# Designing a minibinder against a nitroreductase domain

A binder that docks along a β-strand has to solve two chemical problems together: its backbone must replace the hydrogen bonds that the strand otherwise makes with water, and its side chains must fit the surrounding surface. Here that surface belongs to a nitroreductase domain-containing protein from *Fibularhizoctonia psychrophila*, and the binder is 68 residues long.

Target sequence: MQSARVVLLTGAASQNLWAAVRTEFLATLGDNASAVEMHSAKFDGYAAGFGTVLFFEDQATLDKMAAAFPGVPDGFAAFSQNSTGMLQFAVWTALKAEGLGASLQHHGMAPSVAAAITQQLGISADWKNTAIMPFGVPTAEPGEKTFLPIEERVLDFE

Starting binder: SLTYRRFEAPDILGDTVVVRLITDDGDDDEEILKAVLAILLNVSRDEVDRLLGMSDSEVREYFRRRRS

This is the structural model for those sequences.
Amino acid sequence: MQSARVVLLTGAASQNLWAAVRTEFLATLGDNASAVEMHSAKFDGYAAGFGTVLFFEDQATLDKMAAAFPGVPDGFAAFSQNSTGMLQFAVWTALKAEGLGASLQHHGMAPSVAAAITQQLGISADWKNTAIMPFGVPTAEPGEKTFLPIEERVLDFE
Amino acid sequence: SLTYRRFEAPDILGDTVVVRLITDDGDDDEEILKAVLAILLNVSRDEVDRLLGMSDSEVREYFRRRRS
């Protein structure tokens, strides 16, 4: 099945994508300041990576296949999800084999985030985002922030 | 400035994938970029060097010939 679409972003293009995703996704959290703070830190990490692989399935292609084979009306949606899942795993595994760190994110499941992604990238809205994979050179520790003595980083709330 | 490239290639599972590349010239570690493209296009890093120097029509011909 020839429905798979992939966008590879690096440098500023990747950073600009994450700024757009961040804006729309944080808006879905409403006034939940704790959730906004937690997700904000995660977005900082994603934007700081070397790049981002975005996975899509082309709905226009799937619609053509379903029209050509009407005896399987829901089959192509299932085939599509299985296929994109296998591709995502294979790419993730290959990146890890090259010594790169990667994770799978699903912010594009929110309709406003999906729209922001296709607008930012200048691609058709028929490209349905199935995953967002930030990647980069992993570190043994999260940045330099863990080099301080433990007693200086531990807050006493009592 | 951004650079845009389009590849229609077999993915690492052997299915056809359309890959779009959007990069900022001069900001990227070329070795990491080449490693990732090699994975996505299911080719060697040396082949990525050649593909980046090709026009879109030359890339289409390259992958068409590999499907033989």
């Amino acid at each position: 099945m020839q429905s798979a679409r992939v966008v590879l972003l690096t440098g500023a293009a990747s950073q600009n994508l994450w700024a757009a995703v961040r804006t729309e996704f944080l808006a879905t959290l409403g006034d939940n300041a704790s959730a906004v703070e937690m997700h904000s830190a995660k977005f900082d990490g994603y934007a700081a990576g070397f790049g981002t692989v975005l996975f899509f399935e082309d709905q226009a292609t799937l619609d053509k296949m379903a029209a050509a084979f009407p005896g399987v009306p829901d089959g192509f949606a299932a085939f599509s999800q299985n296929s994109t899942g296998m591709l995502q795993f294979a790419v993730w595994t290959a990146l890890k084999a090259e010594g790169l760190g990667a994770s799978l994110q699903h912010h594009g499941m929110a309709p406003s985030v999906a729209a922001a992604i296709t607008q930012q990238l200048g691609i058709s809205a028929d490209w349905k985002n199935t995953a967002i994979m930030p990647f980069g050179v992993p570190t043994a520790e999260p940045g330099e922030k863990t080099f301080l003595p433990i007693e200086e980083r531990v807050l006493d709330f009592e | 400035s951004l650079t845009y490239r389009r590849f229609e290639a077999p993915d690492i599972l052997g299915d056809t994938v359309v890959v779009r590349l959007i990069t900022d010239d001069g900001d990227d570690d070329e070795e990491i970029l080449k490693a990732v493209l090699a994975i996505l296009l299911n080719v060697s890093r040396d082949e990525v060097d050649r593909l980046l120097g090709m026009s879109d029509s030359e890339v289409r011909e390259y992958f068409r010939r590999r499907r033989s």

All structures and effects on binding described here come from computation and would need testing at the bench.

Initially, the binder's second strand pairs with target A4, V6, L8 and T10. Its first helix lies against target L8, F50, V91, A94, L95, L100 and F135, while binder R45 forms a salt bridge with target E98. Each design makes one or two swaps in the template, meaning the best binder so far, and is compared with it.

## The pairing strand and adjoining loops

V18T is predicted to be tolerated, without improving on the template. Like valine, threonine hydrogen-bonds through its backbone to target A4 and V6 and rests against target R5. Their similar β-branched shapes probably explain the even exchange. The template keeps valine.

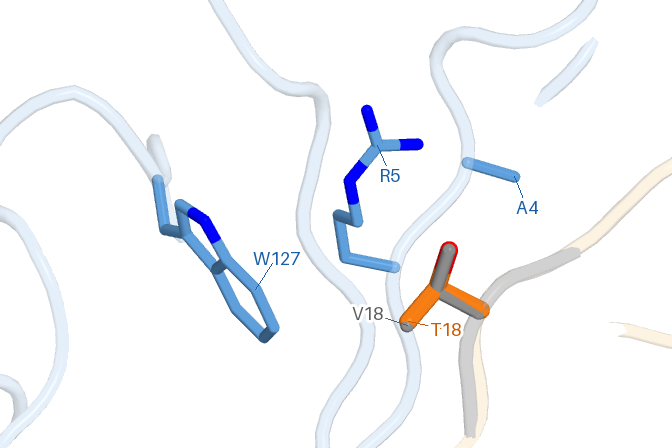
V18T near target A4, R5 and W127, with the old side chain in gray, the new one in orange and target residues in blue. Dashes in these pictures mark polar contacts in a single prediction; the text follows the consensus of the predictions, so the two can differ.

D28P is also predicted to be tolerated, and the template stays as it is. Neither residue at this loop position makes a lasting contact with the target. Binder L33 loses touch with target F50, at no apparent cost.

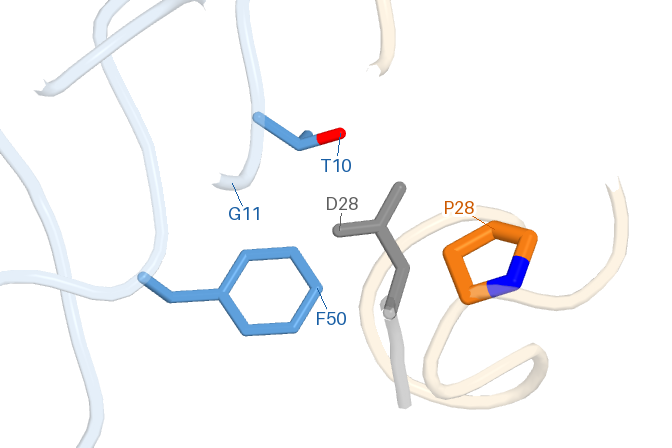
D28P with target T10, G11 and F50.

R20I is predicted to be advantageous and gives a new template. This strand position retains its backbone bonds to target V6 and L8 and its contact with W127, while binder L2 now reaches target A13. Isoleucine favors β-structure and may suit the aromatic neighbor better than a flexible, charged arginine.

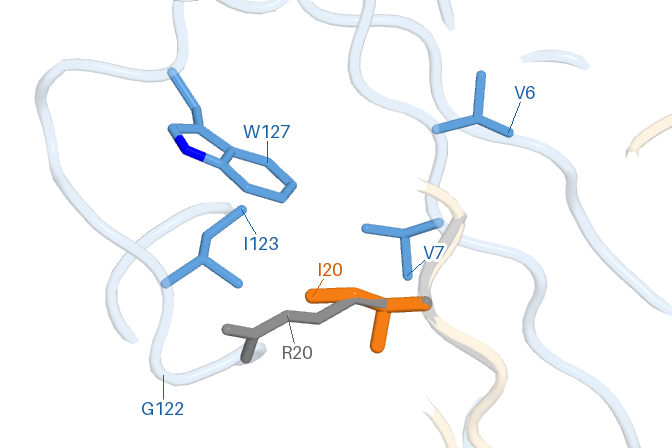
R20I beside target V6, V7, I123 and W127.

For V18F+D24N, the predicted effect is damaging, so the pair is dropped. Phenylalanine preserves the strand contacts of valine. Asparagine still touches target A12 but lacks the hydrogen bond that the template's aspartate makes to that residue's backbone. Either the lost bond or the ring's bulk could be responsible.

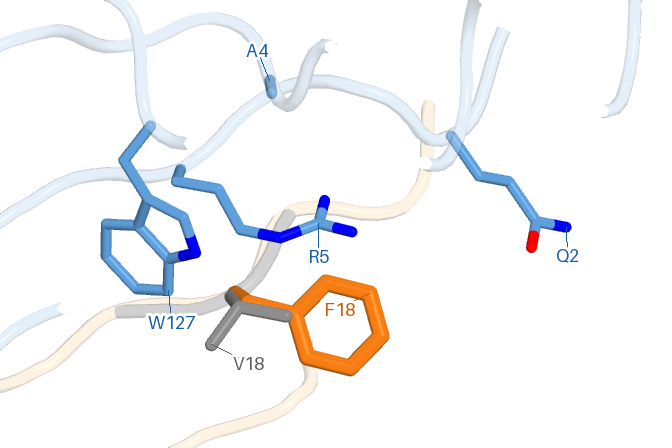
V18F with target Q2, A4, R5 and W127.

T16A+V18T is predicted to be advantageous, and both swaps enter the template. Alanine still meets target Q2, and threonine maintains the strand pairing. Binder L13 gains contact with target A90, while binder D24 loses its bond to target A12. The earlier neutrality of V18T points toward T16A, although that comparison used a different template.

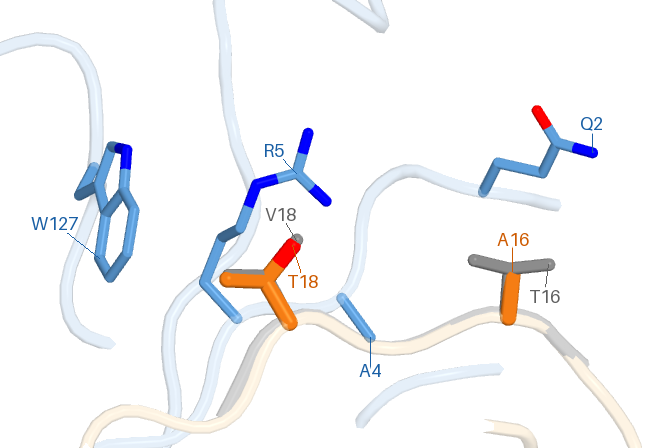
T16A+V18T near target Q2, A4, R5 and W127.

The pair L13Y+T18K is predicted to be damaging and is set aside. In its loop, leucine touches target M86, L87 and A90, whereas tyrosine reaches only M86. Lysine preserves the backbone bonds but brings a positive charge close to target R5. Both poorer packing and repulsion are plausible causes.

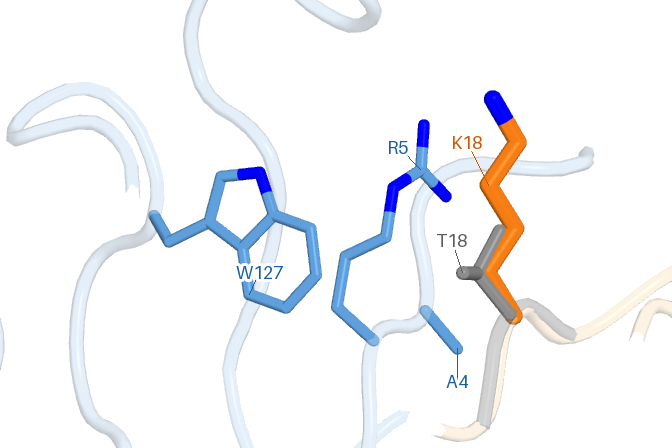
T18K beside target A4, R5 and W127.

With D24P+D28Y the prediction is advantageous, and the template takes both. At the end of the strand, proline settles against target G11, where aspartate only grazed T10 and A12. Tyrosine finds no lasting partner. Nearby, binder D27 gains a hydrogen bond to target T10, and binder E30 and L33 gain contacts with target F50 and T10 respectively. The pair may therefore reposition the loop.

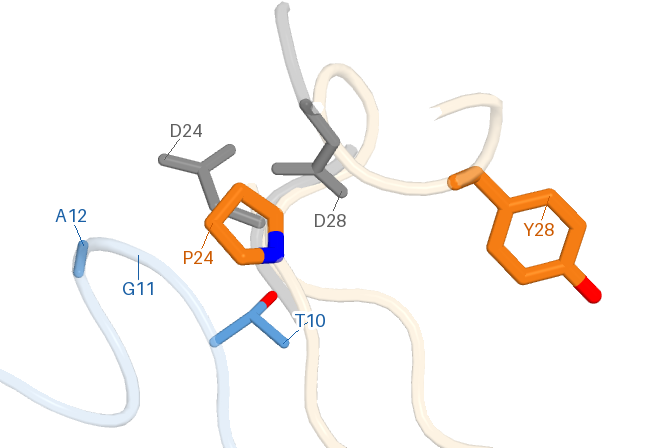
D24P+D28Y near target T10, G11 and A12.

## The helical face and the strand beside it

A16F+L33F is predicted to be damaging, leaving the template in place. F16 touches target Q2 just as alanine does. In the first helix, F33 keeps target F50 but exchanges T10 for L8, and binder L2 leaves target A13. The larger rings may fit less well, though their separate effects are unknown.

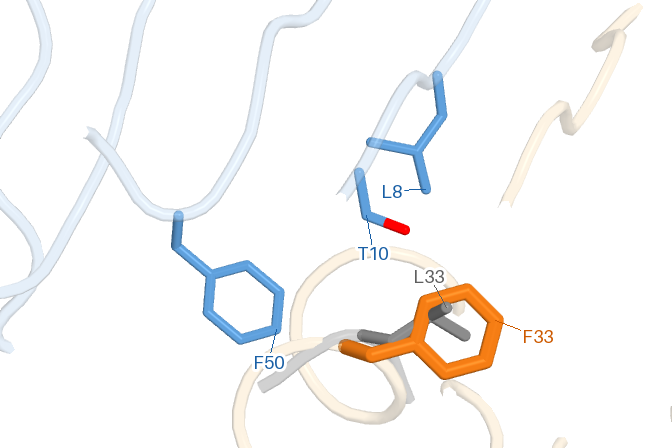
L33F among target L8, T10 and F50.

T18R+V19A is predicted to be severely damaging and is discarded. No reliable bound arrangement emerges, so there are no new contacts to examine. Arginine could repel target R5. Although binder V19 only brushes target V6, replacing it with alanine could weaken the strand or the binder's own fold.

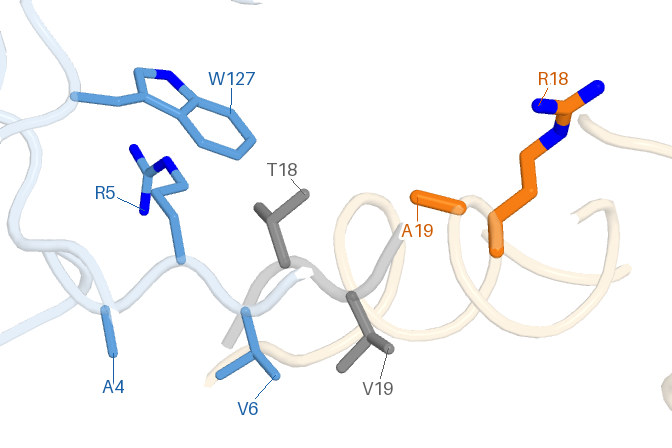
T18R+V19A laid onto the template's pose, with target A4, R5, V6 and W127.

Severely damaging, too, is the prediction for I20P+R45H, which is not kept. The binder's placement again becomes uncertain. Proline has no amide hydrogen, so it probably disrupts the pairing of position 20 with target V6 and L8. Histidine, shorter than arginine and mostly neutral, is unlikely to sustain the salt bridge to target E98.

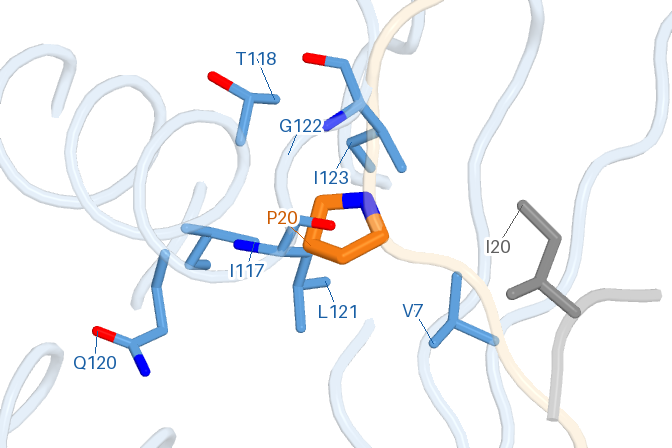
I20P laid onto the template's pose, with target V7, L121 and I123.

E30M+I32L is predicted to be strongly damaging, and the template is retained. Methionine loses the loop's contact with target F50, while leucine in the helix still meets F50 and L100. Binder D27 and L33 both disengage from target T10, and binder L37 from target L8. These losses suggest that the loop and helix shift together.

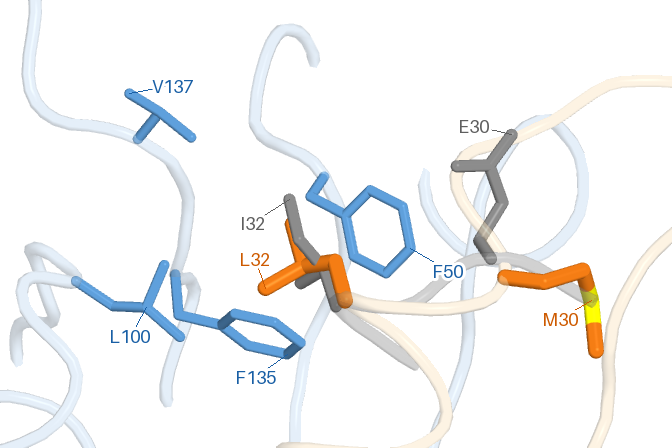
E30M+I32L with target F50, L100, F135 and V137.

For D15I+L40I, the prediction is heavily damaging, and neither swap is adopted. The complex cannot be modelled with confidence. In the template, D15 lies at the fringe, near target M1 and S83, whereas L40 nestles against target V6, L8 and V91. A β-branched isoleucine may fit that helical position poorly, but the loss of the aspartate could also matter.

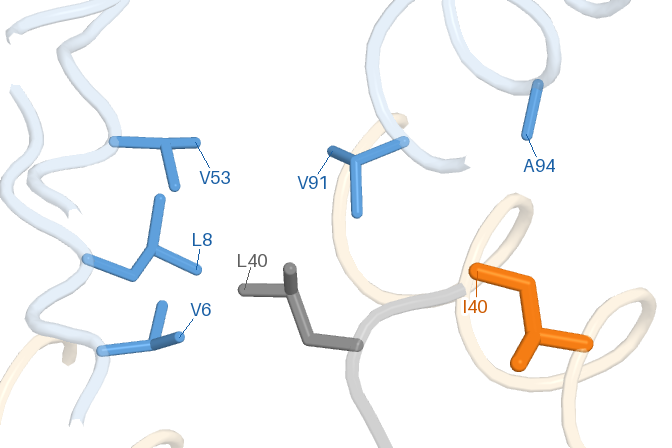
L40I laid onto the template's pose, among target V6, L8, V53, V91 and A94.

V36L+R45Y is likewise predicted to be very damaging and goes no further. Leucine keeps valine's partners, target L8, L95 and F135, but tyrosine in the second helix gives up the E98 salt bridge. Binder L13, V17 and D27 also lose interactions, although D15 gains a bond to the backbone of target M1. The missing charge, crowding at position 36, or both could account for the decline.

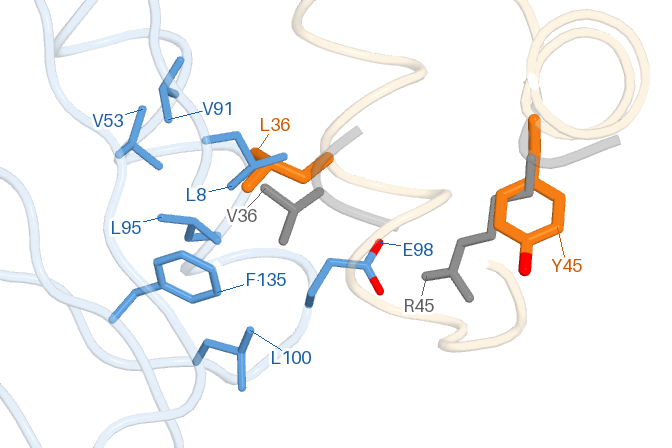
V36L+R45Y with target L8, L95, E98 and F135.

T18K+V19Y is predicted to be severely damaging, so the template stands. No dependable binding geometry is found. Lysine would again sit near target R5, but the earlier design containing T18K still docked. This casts suspicion on the bulky tyrosine at strand position 19, alone or together with lysine.

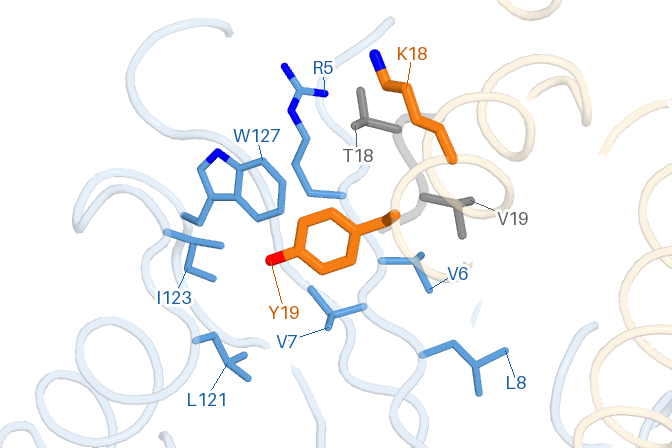
T18K+V19Y laid onto the template's pose, with target R5, V6, V7 and W127.

## Around target F50, Q2 and E98

E30R is predicted to be tolerated and does not replace the template. Arginine leans on target F50 as glutamate does, although binder D27 loses its hydrogen bond to target T10. The sign of the charge at this loop position seems to matter little.

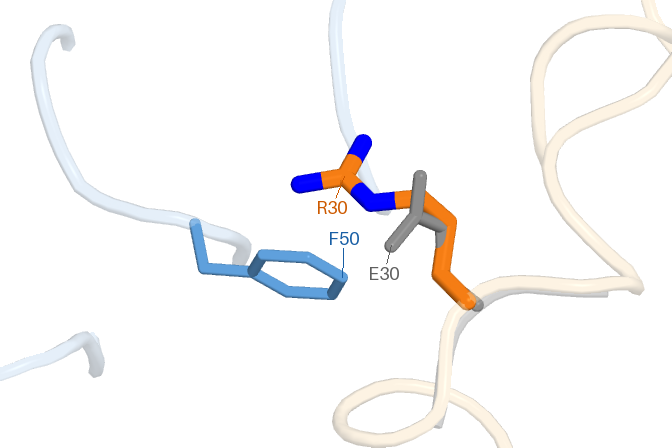
E30R beside target F50.

The combination A16P+D29N is predicted to be advantageous and becomes the template. Proline keeps the contact with target Q2, and loop position 29 has no steady partner before or after. Binder D27 gains packing against target T10, and binder I39 against target V91. Proline may stiffen the start of the strand, and asparagine removes a charge from an acidic loop, but the contacts do not show which helps.

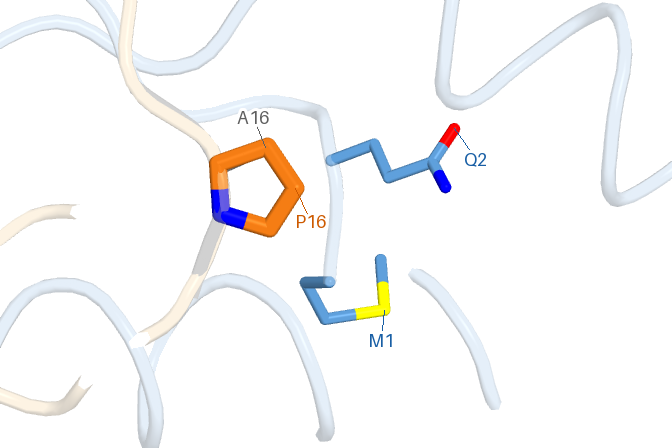
A16P near target M1 and Q2.

L21P+A35L is predicted to be strongly damaging and is not carried forward. Proline largely loses leucine's contact with target L8, while helical L35 reaches target E98, which alanine scarcely approached. Binder I22 loses target A13, binder T23 its hydrogen bond to target T10, and binder L13 its contact with target L87. A proline distorting the middle of the strand is a likely, though unisolated, cause.

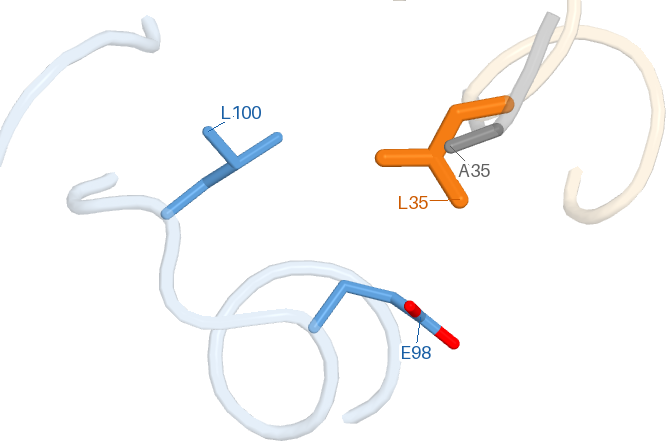
A35L near target E98 and L100.

## What the target wants from a binder

The best design overall carries T16P+V18T+R20I+D24P+D28Y+D29N relative to the start. It is predicted to be far better than the starting binder, and its interface is modelled with confidence.

Final binder: SLTYRRFEAPDILGDPVTVILITPDGDYNEEILKAVLAILLNVSRDEVDRLLGMSDSEVREYFRRRRS

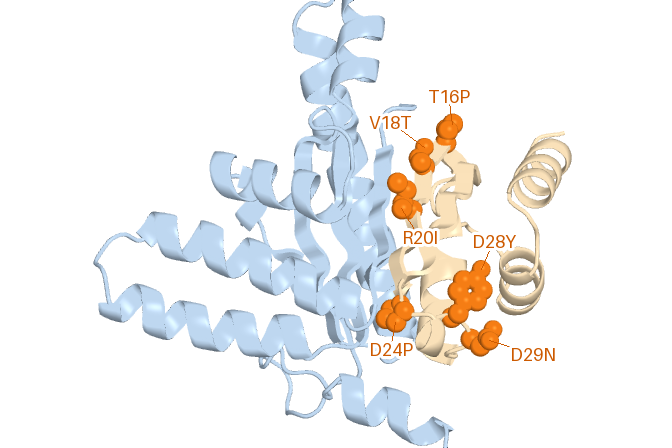
The final complex, with the target in pale blue, the binder in pale orange and side chains that differ from the start as orange spheres.

The predictions favor an unbroken strand in which binder positions 18, 20 and 22 pair with target A4, V6, L8 and T10. Valine or threonine suits position 18, beside target R5, and isoleucine is preferred to arginine at 20, beside target W127. Proline appears in improved designs at the strand's ends, 16 and 24, but in much poorer ones at 20 and 21.

The favored designs also keep aliphatic side chains at binder L13, facing target M86, L87 and A90, and at binder I32, L33, V36, L37, I39 and L40, covering the hydrophobic surface around target L8, F50, V91 and L95. Binder T23 and D27 supply hydrogen bonds to target T10, and R45 supplies a positive charge for target E98. Loop positions 28 and 30 seem more permissive.

The predictions argue against large or cationic residues at binder position 18, replacing V19 or R45, and even conservative swaps at 32, 36 and 40. Each of these warnings rests on paired swaps, so the individual culprits remain uncertain.